Side-chain edits to a minibinder against a YubB ferredoxin-like protein

The target was a YubB ferredoxin-like domain-containing protein from Sphingomonadales, or possibly one domain of it. Its binding site spanned helices, strands and loops, and mixed acidic side chains with methionines and aromatic rings.

Target sequence: MSYDLMVFDPVAAPHERAAFLEWYHQQAEWSEGHNYSDPANTTPALAAWYEAMRLTYPNMNGPNAVTDEEMLEPGVEDRLGDYSIGHHVIYAAFSWSEAENVYPLVRALAVKYGVGFYDVSGDEGDGEIYFPGDELKPESQGAWRSISRQFKELDNE

Starting binder sequence: MSEIDKEIFELLDKIHIKLNKIVKKGNLSEEEYEIMESVLEAFKEFKFDVKKSILIRIKKELK

The binder, 63 residues long, met this site with two helices. Nothing here was measured: every structure and every effect on binding is a computed prediction. Each variant was made from, and compared with, the best design up to that point, called the working design. Target residues are labelled as such, and all others belong to the binder.

1. K47N scored far below the starting design. K47, in the second helix, had formed a salt bridge with target D82. Asparagine is shorter and neutral, so loss of that pairing was a likely cause, although the variant could not be placed reliably on the target.

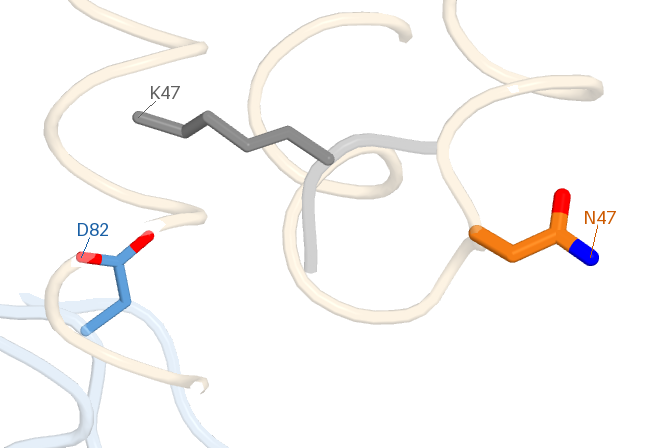
K47N laid onto the earlier pose, with the old side chain in gray, the new one in orange and target D82 in blue. Dashes in these pictures mark polar contacts in a single prediction; the discussion ignores those that don't recur across predictions.

2. K47Y/K51L was predicted to bind far more weakly. Both lysines had paired with target D82, and K51 had also rested against target M60 and hydrogen-bonded to target N61. Neither replacement offered a positive charge, but the binding mode was uncertain and the two effects could not be separated.

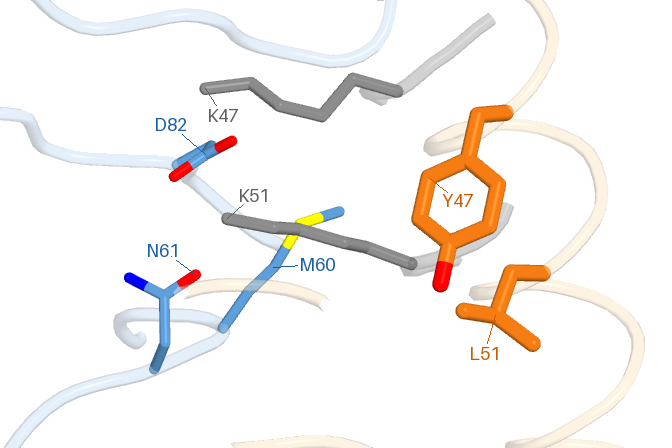
K47Y/K51L superimposed on the earlier pose, beside target M60, N61 and D82.

3. E45D was expected to enhance affinity and entered the working design. In the second helix, glutamate had hydrogen-bonded to the backbone of target M1. Aspartate still touched that residue but bonded to the backbone of target S2, suggesting that the shorter acid fitted the target's N-terminus better.

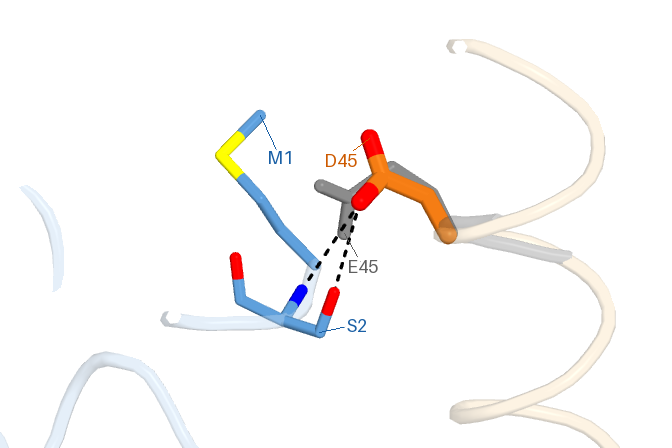
E45D with target M1 and S2.

4. D45W/F48S scored far below the working design. It removed the acid that bonded to target S2, along with the ring that lay against target S2, M60, A93, F94 and S95. No dependable complex emerged, and either added bulk at 45 or lost packing at 48 could have been responsible.

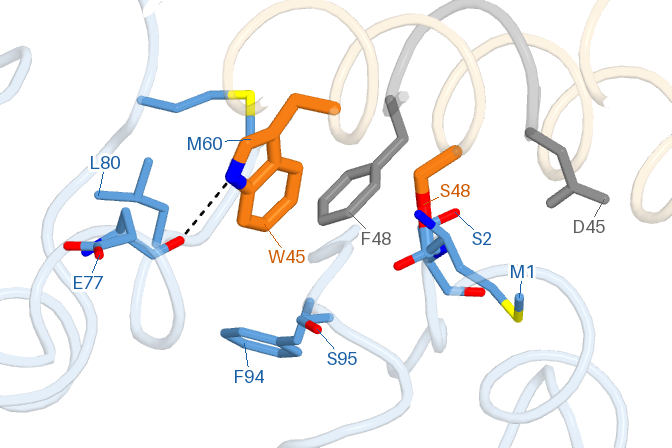
D45W/F48S among target M1, S2, M60, F94 and S95.

5. With K24N, the binder was predicted to bind more tightly, and the edit was kept. In the working design, this first-helix lysine had leaned on target E29. Asparagine instead sat against target H25 and hydrogen-bonded to its side chain and backbone. A better fit there may have helped, as may simply removing the lysine.

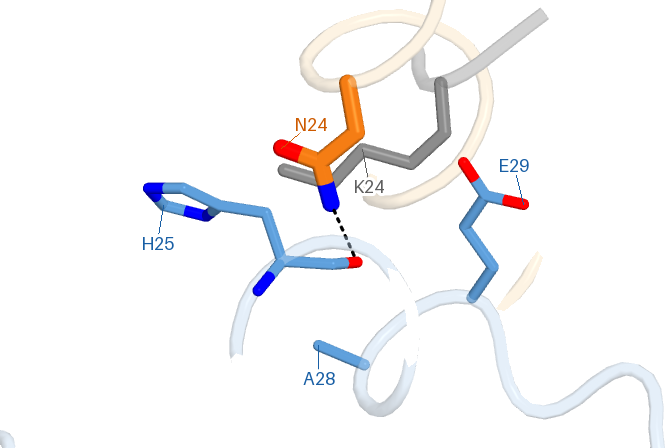
K24N near target H25, A28 and E29.

6. K47E was expected to reduce affinity sharply. It put an acid where lysine had formed the salt bridge with target D82, plausibly turning attraction into repulsion. The model gave no trustworthy placement, but since neutral asparagine had also fared badly, losing the lysine was probably enough.

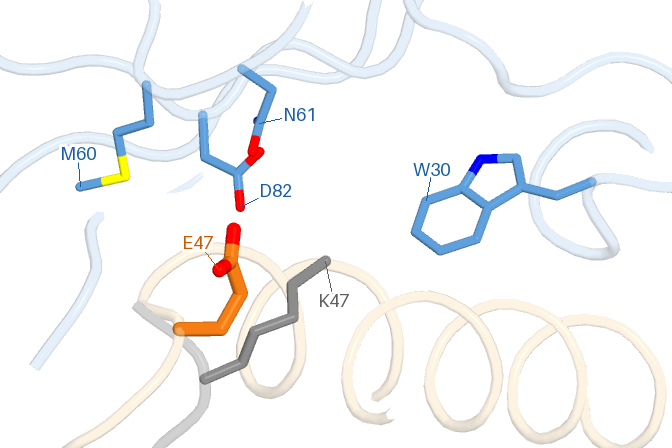
K47E laid onto the earlier pose, with target W30, M60, N61 and D82.

7. K44N/F48Y scored below the working design. Position 44, in the second helix, exchanged a hydrogen bond with target Y91 for one with target D4. Y48 retained the phenylalanine's packing partners and added bonds to the backbone of target L80 and S95, while some first-helix contacts shifted. Burying a hydroxyl can cost more than its bonds repay, but neither edit was tested alone.

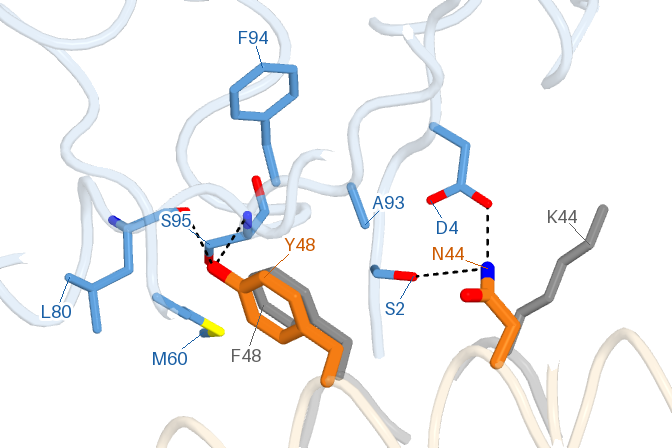
K44N/F48Y with target D4, M60, L80, F94 and S95.

8. I17Y/K21E scored above the working design, and both first-helix edits were carried forward. I17 had touched only target W30, whereas tyrosine also reached target Y36 and S84 and hydrogen-bonded to the serine. Position 21 merely grazed the target before and after. Nearby, N20 settled against target W30 and K25 against target E29, while H16 left target W30. The tyrosine's wider reach seemed the likelier explanation, though no variant isolated it.

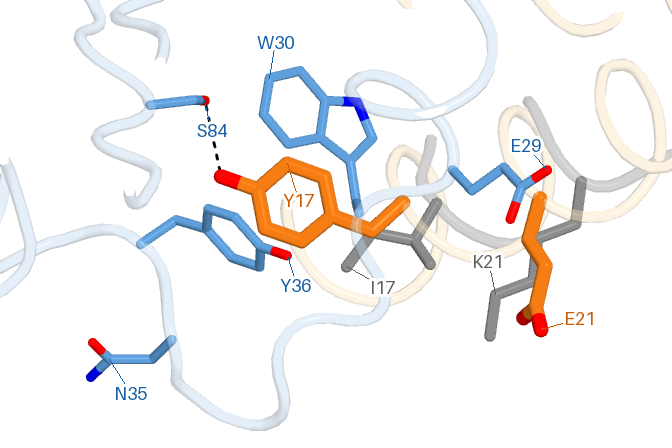
I17Y/K21E with target E29, W30, Y36 and S84.

9. N20L was predicted to bind more weakly. Leucine preserved the packing against target W30 but could not replace the asparagine's hydrogen bond to it, which suggested that a polar group was useful here. Y17 also lost its packing with target S84, as did N24 with target H25, and K44 changed partners.

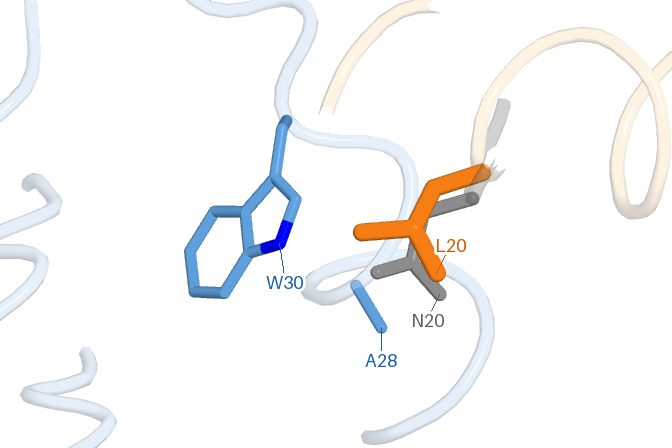
N20L beside target A28 and W30.

10. A large reduction in affinity was expected for D13P/N24L, whose position on the target was unresolved. D13 had sat near the like charge of target D82, and N24 had bonded to the backbone of target H25 and A28. Proline removed the charge, but it lacks a backbone amide hydrogen and may have disrupted the first helix. The leucine's share in the result was unknown.

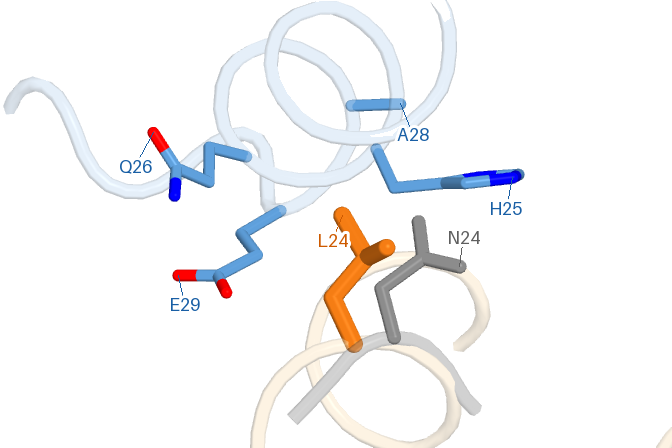
The N24L edit laid onto the earlier pose, with target H25, Q26, A28 and E29.

11. F9I scored below the working design. From early in the first helix, phenylalanine had covered target M60 and N61, of which isoleucine reached only the latter. Aromatic rings pack well against methionine, so that missing contact probably accounted for the decline.

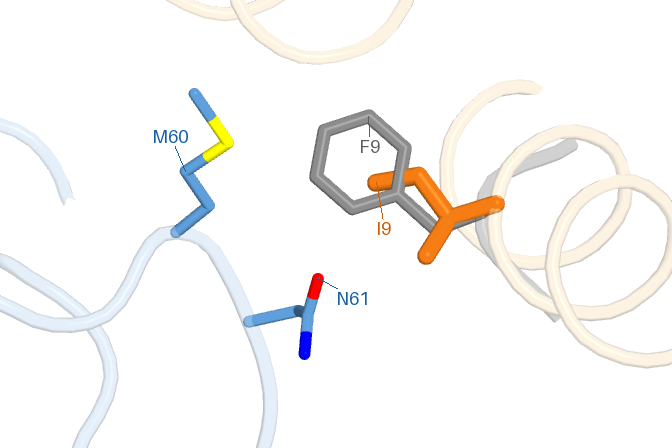
F9I next to target M60 and N61.

12. N24W left predicted affinity about the same and was not adopted. Tryptophan lay against target H25 and A28 without the asparagine's hydrogen bonds to their backbone, while N20 picked up a bond to target A28. Either the lost bonds mattered little or the new contacts made up for them.

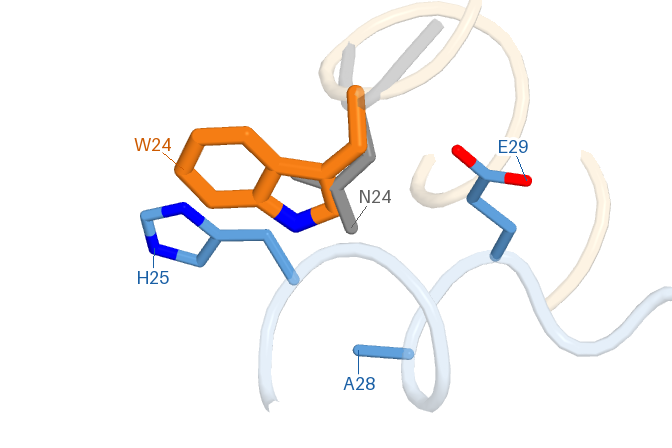
N24W with target H25, A28 and E29.

13. N24D scored about level with the working design, so N24 stayed. Aspartate remained against target H25 but gave up both backbone bonds, and N20 again engaged target A28. With three different side chains performing alike, the earlier gain at position 24 seemed to owe more to replacing lysine than to particular hydrogen bonds.

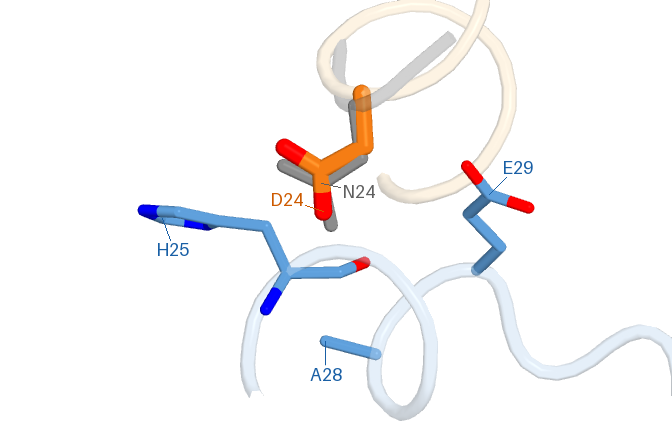
N24D with target H25, A28 and E29.

14. D45L/F48M was predicted to bind much more weakly. Leucine still touched target M1 but could not hydrogen-bond to target S2. Methionine kept contact with target M60, A93 and F94 while losing target S2 and S95, and K52 lost its own bond to target S95. Hydrophobic character alone was apparently insufficient for this pair of positions, though the cost of each edit was unclear.

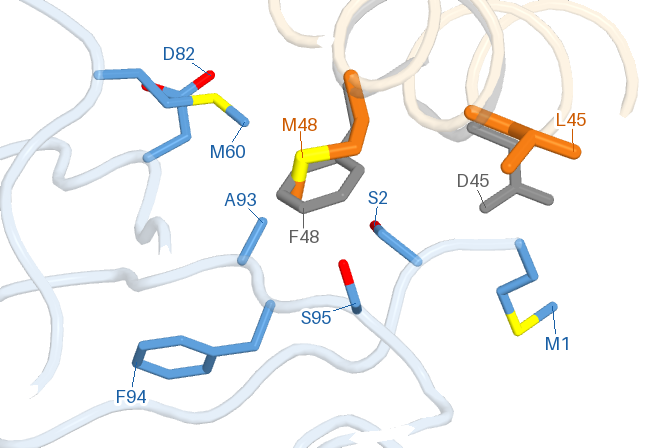
D45L/F48M among target M1, S2, M60, A93, F94 and S95.

15. K63F made no appreciable difference to expected affinity and was set aside. The C-terminal lysine had only brushed target L72, and phenylalanine found no lasting partner. This position probably lay too far out for a hydrophobic ring to contribute.

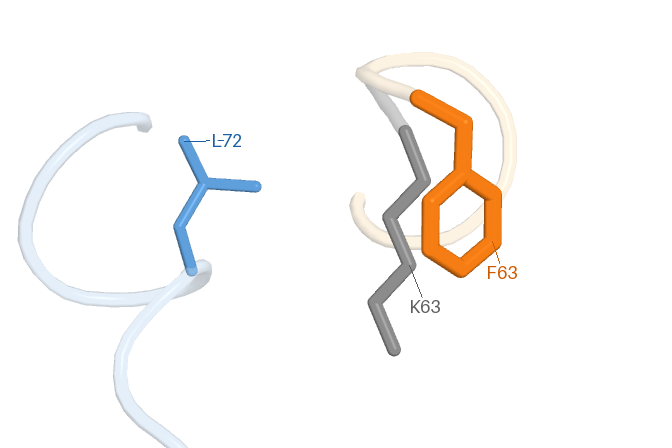
K63F and target L72.

16. F48S, on its own, scored far below the working design. Serine held no stable contact with the patch formed by target S2, M60, A93, F94 and S95. Neighbouring hydrogen bonds, from D49 to target M1 and from K52 to target S95, also disappeared. This edit was therefore enough for a large loss without D45W, presumably because it left the patch uncovered.

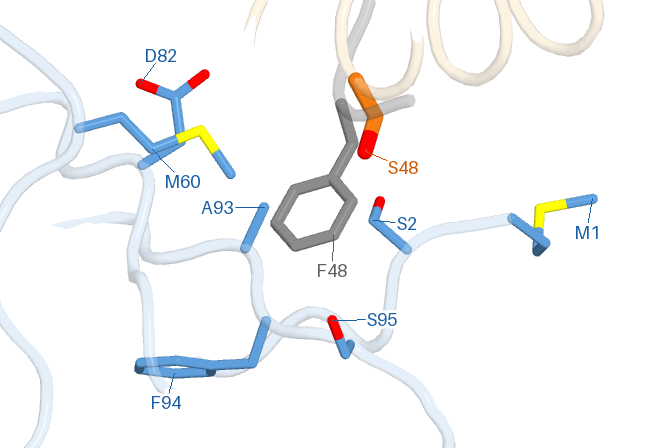
F48S with target M1, S2, M60, A93, F94 and S95.

17. L55V/K59N was expected to reduce affinity greatly. Late in the second helix, valine kept the leucine's contacts with target M60, M71 and L80. K59 had formed a salt bridge with target E77, bonded to the backbone of target M71 and E73, and lain along target L72, whereas asparagine only touched target M71. Y17 also lost target Y36 and S84. The contacts pointed toward K59N, but a cost from valine, which suits helices less well than leucine, could not be excluded.

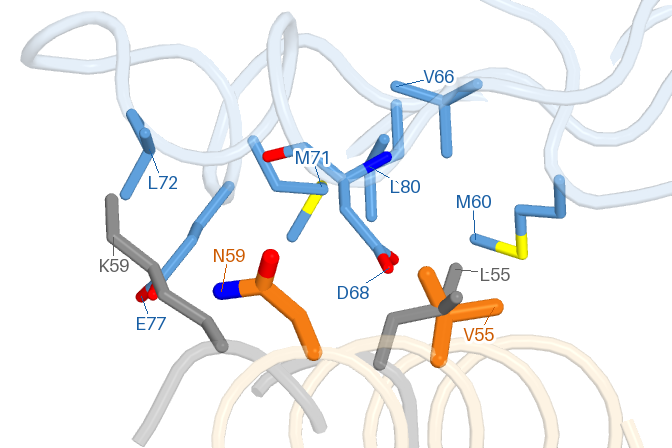
L55V/K59N with target M60, M71, L72, E77 and L80.

18. F48I was predicted to bind far more weakly. The binder adopted a different pose, in which isoleucine met target M71, E77 and L80 instead of the phenylalanine's patch around target M60 and F94. A compact, branched side chain apparently could not stand in for the flat ring.

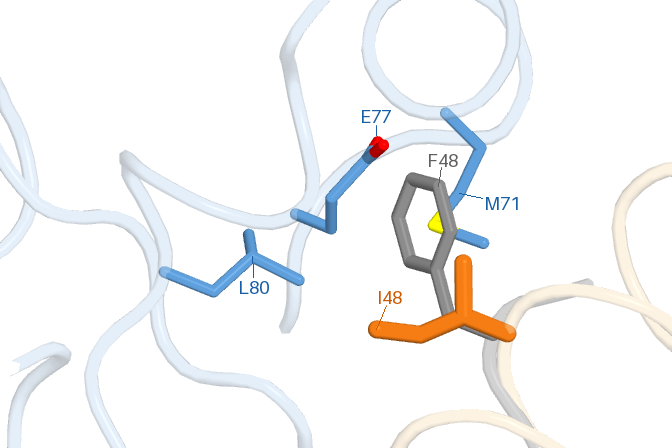
F48I with the old binder laid onto the new pose, beside target M71, E77 and L80.

The best design overall was variant 8, which carried I17Y/K21E/K24N/E45D relative to the start. It scored far above the starting design, and its interface was predicted with confidence.

Final binder sequence: MSEIDKEIFELLDKIHYKLNEIVNKGNLSEEEYEIMESVLEAFKDFKFDVKKSILIRIKKELK

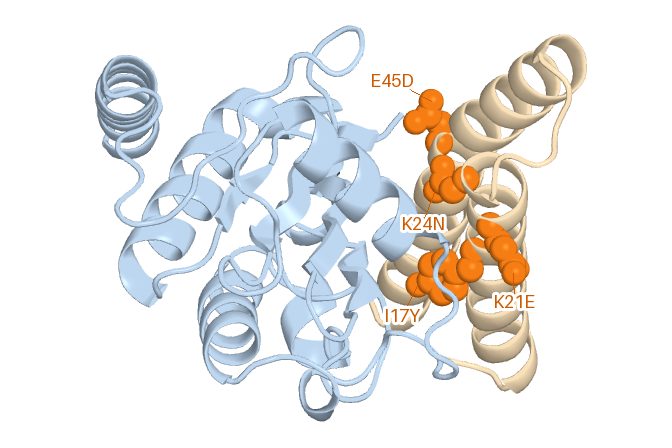
The whole final complex, with the target in pale blue, the binder in pale orange and the side chains that differ from the start as orange spheres.

Against this target, the predictions favored a second helix with a hydrophobic center flanked by lysines. Phenylalanine was preferred at 48, over target M60, A93 and F94, with L55 extending the packing toward target M71 and L80. K47 and K51 paired with target D82, and K59 with target E77, although only K47 was tested alone. At 45, the short acid aspartate suited the target's N-terminus better than glutamate.

On the first helix, the predictions favored an aromatic ring at 9 against target M60 and a hydrogen-bonding asparagine at 20 beside target W30. They also favored tyrosine at 17, introduced together with E21, reaching target Y36 and S84. Position 24 accepted asparagine, aspartate or tryptophan, and position 63 tolerated phenylalanine. The changes to avoid were small or branched residues at 48, loss of the lysines facing target D82 and E77, lysine at 24 and, on less direct evidence, proline within the first helix.